# A helical minibinder against a halobacterial TrkA C-terminal domain

## The starting design

The target is a TrkA C-terminal domain-containing protein from Halobacteria, possibly just one domain of it.

Target sequence: MLSLAAVNGRMLASIVLEEEILSPGTQLKLVRTTALGAVGTSLADADIRNRTGCTVVAAERDGKVVTNPEASFVVEADDELVVAGTDENISRFQRQFVS

The starting design is a helical minibinder of 81 residues: SDEELFEVFTKKVSILKQLVDVALDIPDKKDRNRNLDKLGSRMNKAYDEYMREVSPGAKEDRRKAAEMRKSVFEDIKKAAQ

Modelled complex:
Amino acid sequence: MLSLAAVNGRMLASIVLEEEILSPGTQLKLVRTTALGAVGTSLADADIRNRTGCTVVAAERDGKVVTNPEASFVVEADDELVVAGTDENISRFQRQFVS
Amino acid sequence: SDEELFEVFTKKVSILKQLVDVALDIPDKKDRNRNLDKLGSRMNKAYDEYMREVSPGAKEDRRKAAEMRKSVFEDIKKAAQ
């Protein structure tokens, strides 16, 4: 049996909403991603919610998962972020912070 | 362990509450309610899994889990208005 600490990252993925066959851009999603465009900035300074509509719901660093990271959390290059938003919000996030 | 099971459950609740908050920003009421219904289903799934696995003797944690589930559904109800 895997440890619950190691399983926590996979357990976060298990709450991913089922995709609906409906209008694109309104489906609420959870996306696991790096955010190279935000490296070196805090979540507060990146201002993700206002710029994209997305919320960072969790971060994984060195195999450890922090849920609801503080606004002072500074993004590092190897961080994996779990980002929540509609399809439209996620597209905005990806354009501004991933590529 | 019962402590690890509760920790996993509370993390899921934290994420579900944040997702309900994100759903508030969905302007179309029908789309918002569809998303909220799915969040309610996920809350019940997490709760049922926890209650099935945790020891019957973990009375305080089981009570707290029930309160957390109720709190999520209260948030969903407000968001659906």
């Amino acid at each position: 049996m895997l440890s619950l600490a190691a399983v926590n990252g996979r357990m976060l993925a298990s709450i991913v909403l089922e995709e609906e066959i409906l209008s694109p851009g309104t489906q609420l999603k959870l996306v696991r991603t790096t955010a190279l465009g935000a490296v070196g900035t805090s979540l507060a300074d990146a201002d993700i919610r206002n710029r994209t509509g997305c919320t960072v719901v969790a971060a994984e660093r060195d195999g450890k998962v922090v849920t609801n990271p503080e606004a002072s959390f500074v993004v590092e290059a190897d961080d994996e972020l779990v980002v929540a938003g509609t399809d439209e919000n996620i597209s905005r996030f990806q354009r501004q912070f991933v590529s | 362990s019962d402590e690890e099971l509760f920790e996993v459950f509370t993390k899921k609740v934290s994420i579900l509450k944040q997702l309900v908050d994100v759903a508030l920003d969905i302007p179309d009421k029908k789309d918002r309610n569809r998303n909220l219904d799915k969040l309610g289903s996920r809350m019940n799934k997490a709760y049922d899994e926890y209650m099935r696995e945790v020891s019957p003797g973990a009375k305080e944690d089981r009570r707290k889990a029930a309160e957390m589930r109720k709190s999520v559904f209260e948030d969903i109800k407000k968001a659906a208005q």

Its first helix lies along the target. Val8 and Lys12 meet target Met11, Ile15 touches target Ile15 and Thr67, and Leu19 and Val22 rest on target Leu28. Gln18 hydrogen-bonds to the backbone of target Val57, while Asp21 and Asp25 form salt bridges with target Arg49. From the second helix, Asp31 and Asn35 hydrogen-bond to the target loop around Thr26.

Every structure and binding verdict here comes from computation, not measurement. Each step makes substitutions in the parent, the best binder so far, and is compared with it.

## The contact faces of both helices

Step 1 combines I15L, D31E and L39Y. The binder's Ile15 sits against target Ile15 and Thr67, Asp31 bonds to target Thr26, and Leu39 grazes target Leu28. Predicted binding is much weaker. The model cannot place this variant reliably, and the three substitutions cannot be judged separately.

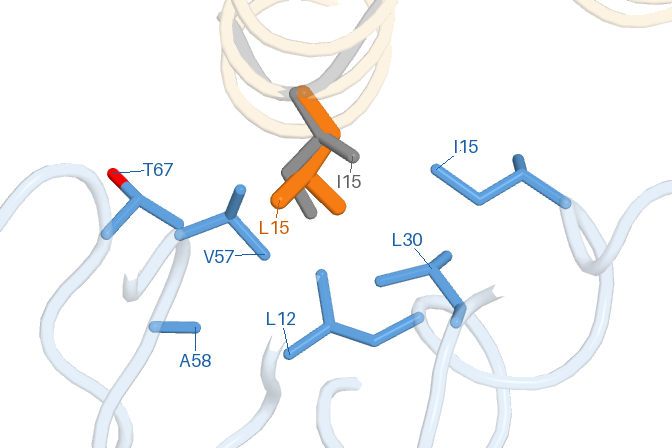
I15L near target Ile15, Leu30 and Val57, with the variant overlaid on the parent's pose, the old side chain gray, the new orange and the target blue. Throughout, dashed lines are the polar contacts of just the one model drawn; some don't hold up in repeat predictions, and the text doesn't count them.

Step 2 makes E4A, R34K and R42M. Glu4 has no lasting contact, Arg34 leans on target Leu22, and Arg42 skims target Ser14 and Val16 to Glu18. Predicted binding is essentially unchanged. The replacements only brush target Val7, Gly25 and Glu18, respectively, suggesting that these positions contribute little in this pose.

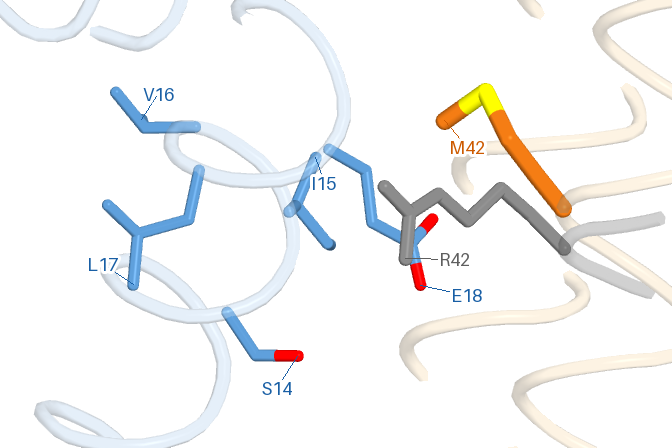
R42M beside target Ser14 through Glu18.

Step 3 tries K12Y, where the lysine lies against target Met11 and Ile15. The result is a predicted loss, with no dependable bound arrangement. A rigid aromatic ring may fit poorly where a flexible chain lay.

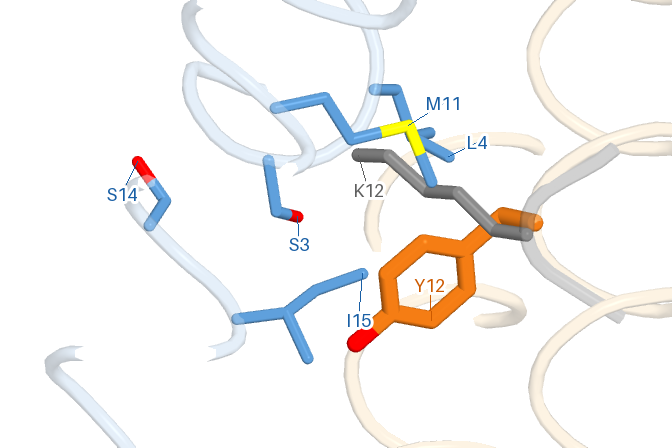
K12Y near target Met11, Ser14 and Ile15.

Step 4, R42H, replaces the arginine that lightly touches target Ser14 and Val16 to Glu18. It is predicted to be harmless. Histidine settles against target Glu18, and the binder's Asp31 loses its hydrogen bond to target Thr26 at no evident net cost.

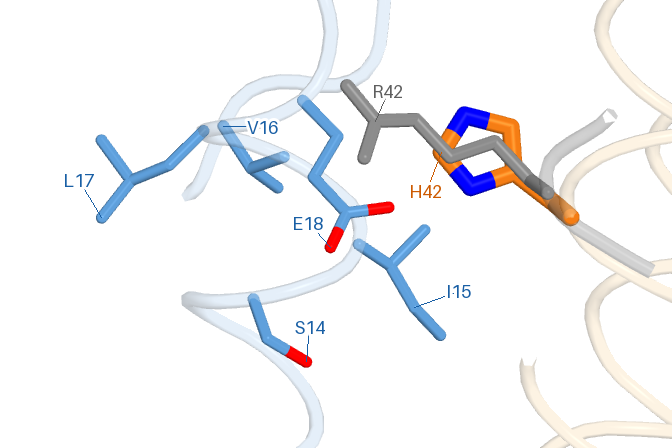
R42H alongside target Ser14 through Glu18.

Step 5 applies R42M alone to the same loosely engaged arginine. Predicted binding stays about level. Methionine contacts target Glu18, which also gains a salt bridge from the binder's Lys45. This pose appears indifferent to the charge at position 42.

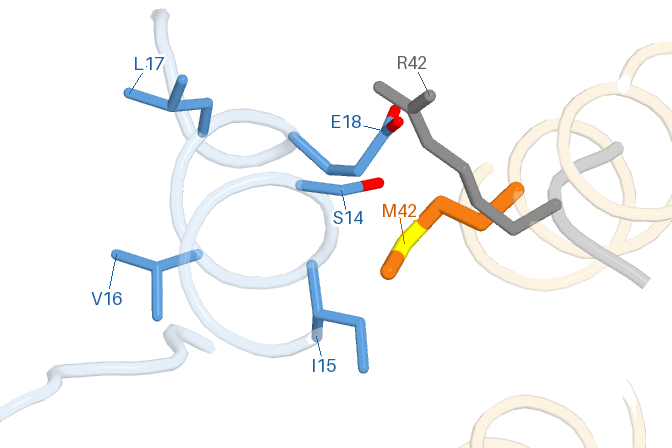
R42M with target Val16, Leu17 and Glu18.

Step 6 is D31L, at the aspartate that touches and hydrogen-bonds to target Thr26. By the model, the variant is less likely to bind, and its placement becomes uncertain. A hydrophobic side chain may suit this polar loop poorly, although step 4 suggests that the missing bond is not the whole explanation.

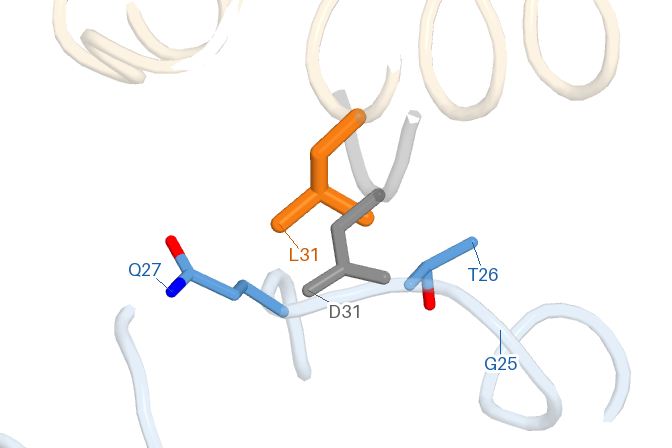
D31L facing target Gly25, Thr26 and Gln27.

## The early turns of the first helix

Step 7 brings together V8T, K11H and S14A. Val8 rests on target Met11, Lys11 on target Thr67, and Ser14 just reaches target Thr67 and Asn68. There is no appreciable predicted gain or loss. Thr8 keeps its contact, Ala14 has no steady partner, and His11 touches target Val7 and Met11 while bonding to Thr67. The binder's Gln18 trades its bond to target Val57 for one to Asn68, so the changes may offset each other.

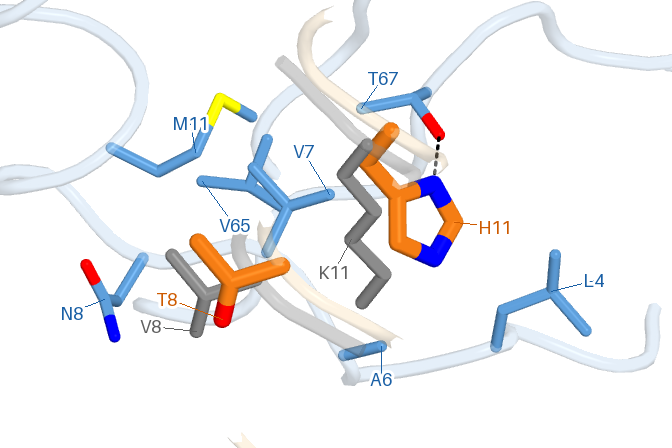
K11H and V8T near target Val7, Met11 and Thr67.

Step 8 makes K11L alone, replacing the lysine on target Thr67. Predicted binding is improved, and this variant becomes the parent. Leucine nestles among target Leu4, Leu12, Ile15 and Val65, a hydrophobic cluster that probably prefers it to a charged side chain. The pose also shifts: the binder's Val8 and Lys12 leave target Met11, and Glu7 gains a hydrogen bond to the backbone of target Ala5.

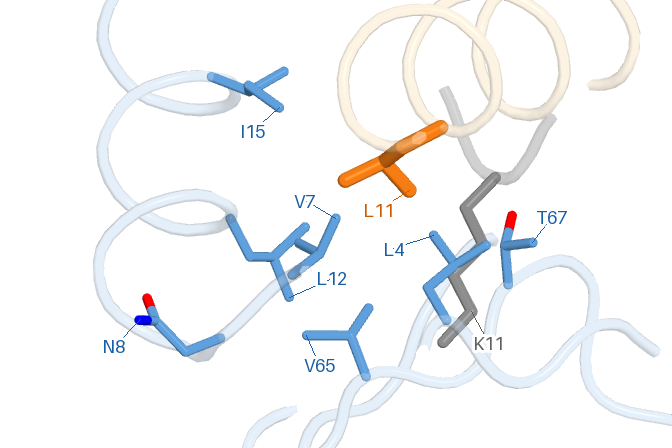
K11L among target Leu4, Leu12, Ile15 and Val65.

## The second helix and its neighbors

Step 9 combines R34T, R42L and E49K. In the new parent, Arg42 forms a salt bridge with target Glu19 and hydrogen-bonds to Ser23 and the backbones of Glu19 and Leu22. Arg34 grazes target Gln27, and Glu49 lies near the like charge of target Glu18. Predicted binding is reduced. Leu42 touches only target Ile21, Thr34 and Lys49 find no steady partners, and the binder's Glu7 loses backbone bonds. Removing the arginine's network is a plausible but unseparated cause.

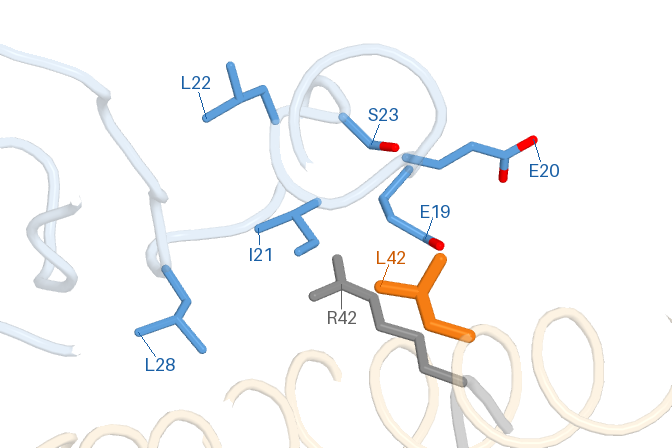
R42L beside target Glu19 through Ser23.

Step 10 makes E7F, Q18K and R42Y. Glu7 bonds to the target backbone from Ala5 to Val7, Gln18 to that of target Val57, and Arg42 holds target Glu19, Leu22 and Ser23. The set is predicted to be harmful. Phe7 retains only a contact with target Leu4, Lys18 bonds to target Asn68, and Tyr42 to the backbones of target Glu20 and Ile21. These new bonds apparently do not replace the old ones.

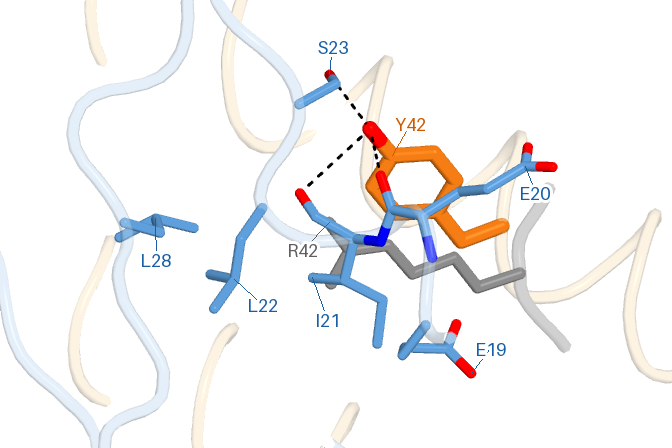
R42Y near target Glu19, Glu20 and Ile21.

Step 11 introduces A23L, K38F and R42Q. Ala23 and Lys38 lightly touch target Leu28 and Pro24, respectively, while Arg42 pairs with target Glu19. A large predicted loss follows, and the model finds no convincing complex. Added bulk, the missing salt bridge or both could be responsible.

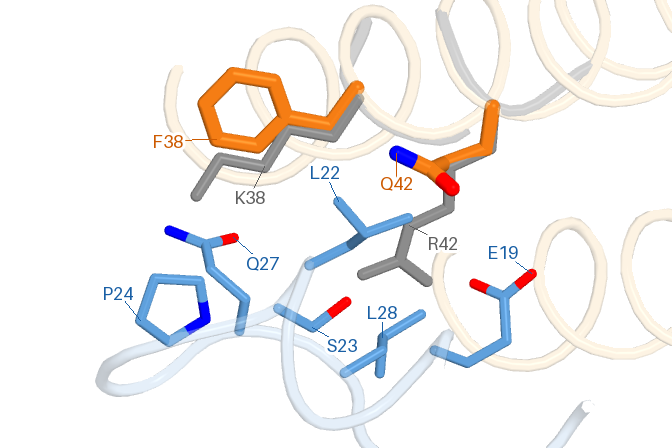
R42Q and K38F, overlaid on the parent's pose, near target Glu19, Pro24 and Leu28.

Step 12 joins I26V, N35I and R42M. Ile26, in the loop after the first helix, and Asn35 both contact target Leu28, and Arg42 is bonded around target Glu19. The variant is far less likely to bind, by the model. With no trustworthy pose, there are no new contacts to explain why.

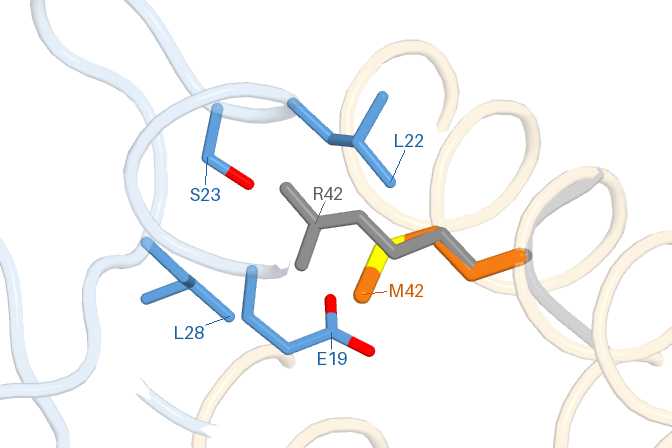
R42M, overlaid on the parent's pose, with target Glu19, Leu22 and Ser23.

Step 13 combines L11A, Q18A and R42M, at residues that engage the target's Leu4 cluster, Val57 backbone and Glu19, respectively. Predicted binding is weaker. Ala11 reaches only target Thr67, and the other two replacements make glancing contacts. The emptied cluster fits the lesson of step 8, but all three sites lose interactions together.

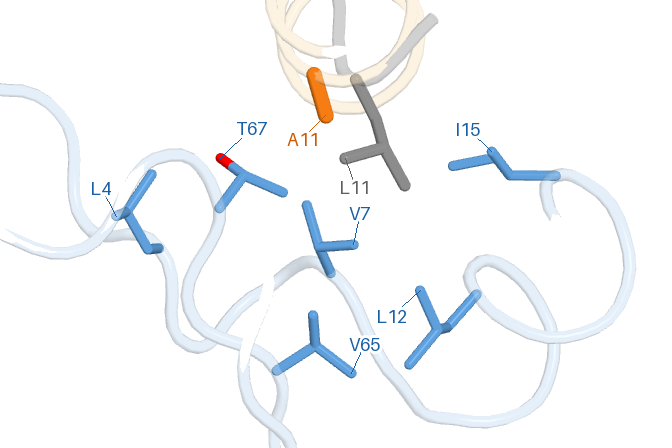
L11A with target Leu4, Leu12, Val65 and Thr67.

Step 14 is I26H, at the loop residue resting on target Leu28. It is predicted to be harmful. Histidine only brushes target Thr26 and Thr86, the pose moves, and the binder's Glu7 lets go of target Leu4 and Ala5. Hydrophobic contact at this end may help keep the whole helix seated.

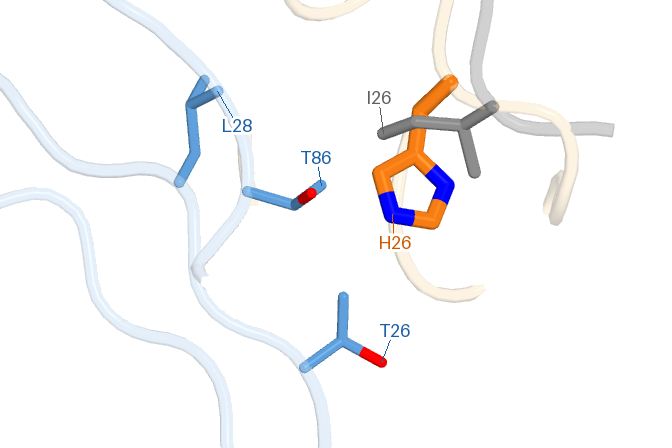
I26H near target Thr26, Leu28 and Thr86.

Step 15 tries R42K, keeping the charge of the arginine that bonds to target Glu19, Leu22 and Ser23. Predicted binding is reduced. The binder shifts, Lys42 merely grazes target Ile15, and Glu7 loses its bonds to target Ala5 and Ala6. Charge alone seems insufficient, perhaps because arginine can donate hydrogen bonds in more directions.

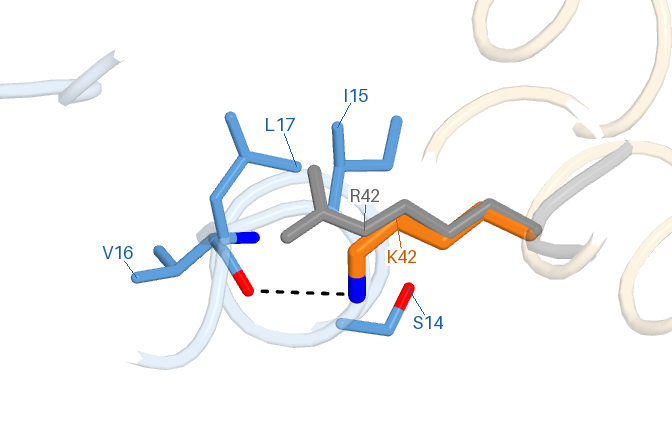
R42K near target Ser14 through Leu17, with the parent overlaid on the new pose.

Step 16, R42E, reverses the charge paired with target Glu19. This is a predicted loss. Glu42 ends up on target Val16 in a shifted pose, again without those bonds from the binder's Glu7. Repulsion may contribute, but the lysine result points to the missing arginine network, which the starting pose never had.

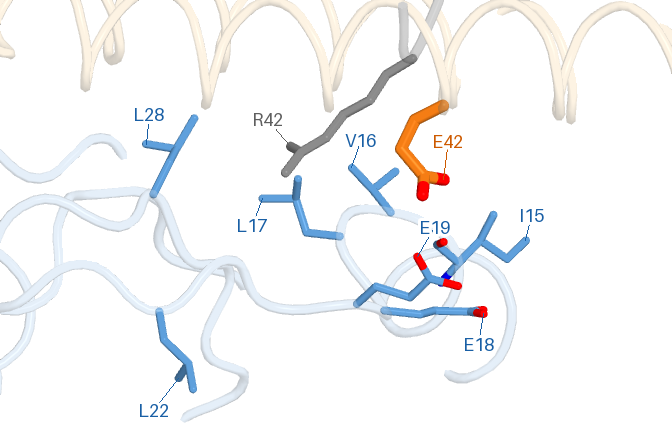
R42E with target Val16, Glu18 and Glu19.

## The end of the first helix and outlying positions

Step 17 makes D28S at a binder loop position with no regular target contact. It is predicted to be harmless. Serine also stays clear of the target. The binder's Arg42 loses its bond to the backbone of target Leu22, so that one bond appears dispensable.

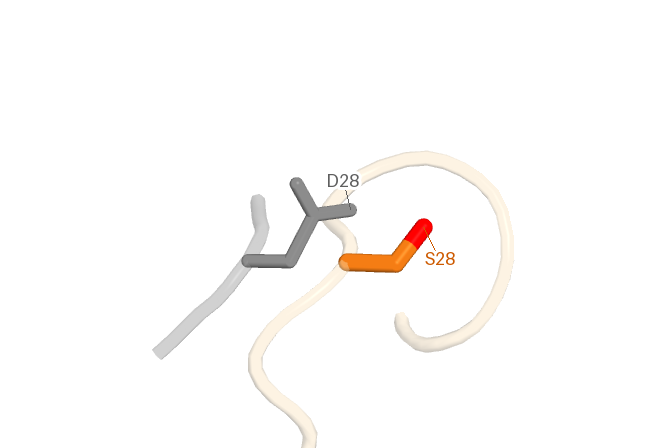
D28S, with no target residue close enough to be drawn.

Step 18 combines V22L, K38S and K77E. Val22 contacts target Leu28 and Thr55, Lys38 skims target Pro24, and Lys77 in the third helix has no steady partner. Predicted binding is much stronger, and all three substitutions are kept. The binder's Leu22 extends to target Ala84 while retaining both earlier contacts, and Leu11 adds target Thr67. Neither Ser38 nor Glu77 engages the target steadily. Fuller packing at position 22 is a reasonable explanation, though it is not tested alone and the two lysine replacements also make the binder more negative.

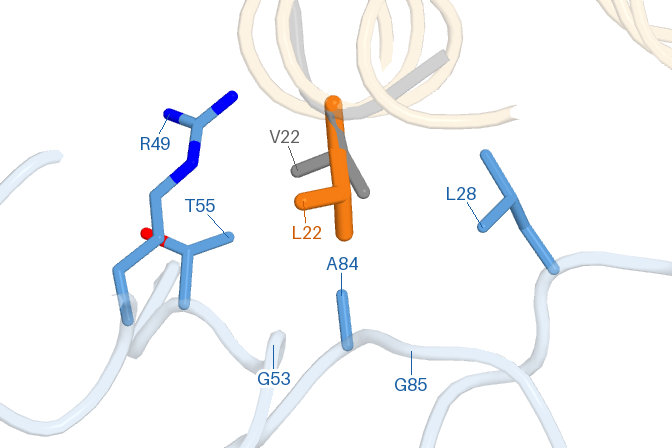
V22L among target Leu28, Thr55 and Ala84.

## The final interface

The best design carries K11L, V22L, K38S and K77E. It has a confidently modelled interface and is predicted to bind far better than the start.

Final sequence: SDEELFEVFTLKVSILKQLVDLALDIPDKKDRNRNLDSLGSRMNKAYDEYMREVSPGAKEDRRKAAEMRKSVFEDIEKAAQ

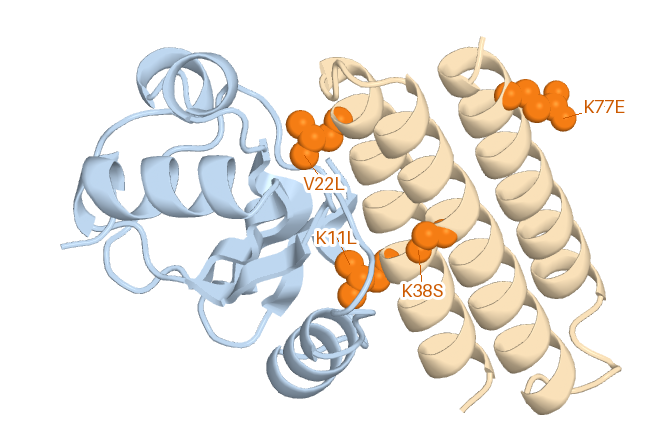
The whole final complex, with the target pale blue, the binder pale orange and side chains that differ from the start as orange spheres.

The predictions favor a first helix with a continuous aliphatic face. Leu11, the only gain shown by a single substitution, fills the cluster of target Leu4, Leu12, Ile15 and Val65. The binder's Ile15, Leu19, Leu22 and Ile26 then cover target Val57, Leu30, Leu28 and Ala84.

Polar side chains border this face in the favored model. Glu7 bonds to the backbone of target Ala5 and Ala6, Ser14 to target Thr67, and Gln18 to the backbone of target Val57. Asp21 and Asp25 pair with target Arg49, while Asp31, Arg34 and Asn35 hold the target loop around Thr26. Most of these are not tested individually.

Once Leu11 is present, the predictions also favor keeping Arg42, although it is not among the final model's main contacts. They argue against lysine or glutamate there, histidine at 26 and, in the starting pose, tyrosine at 12 or leucine at 31.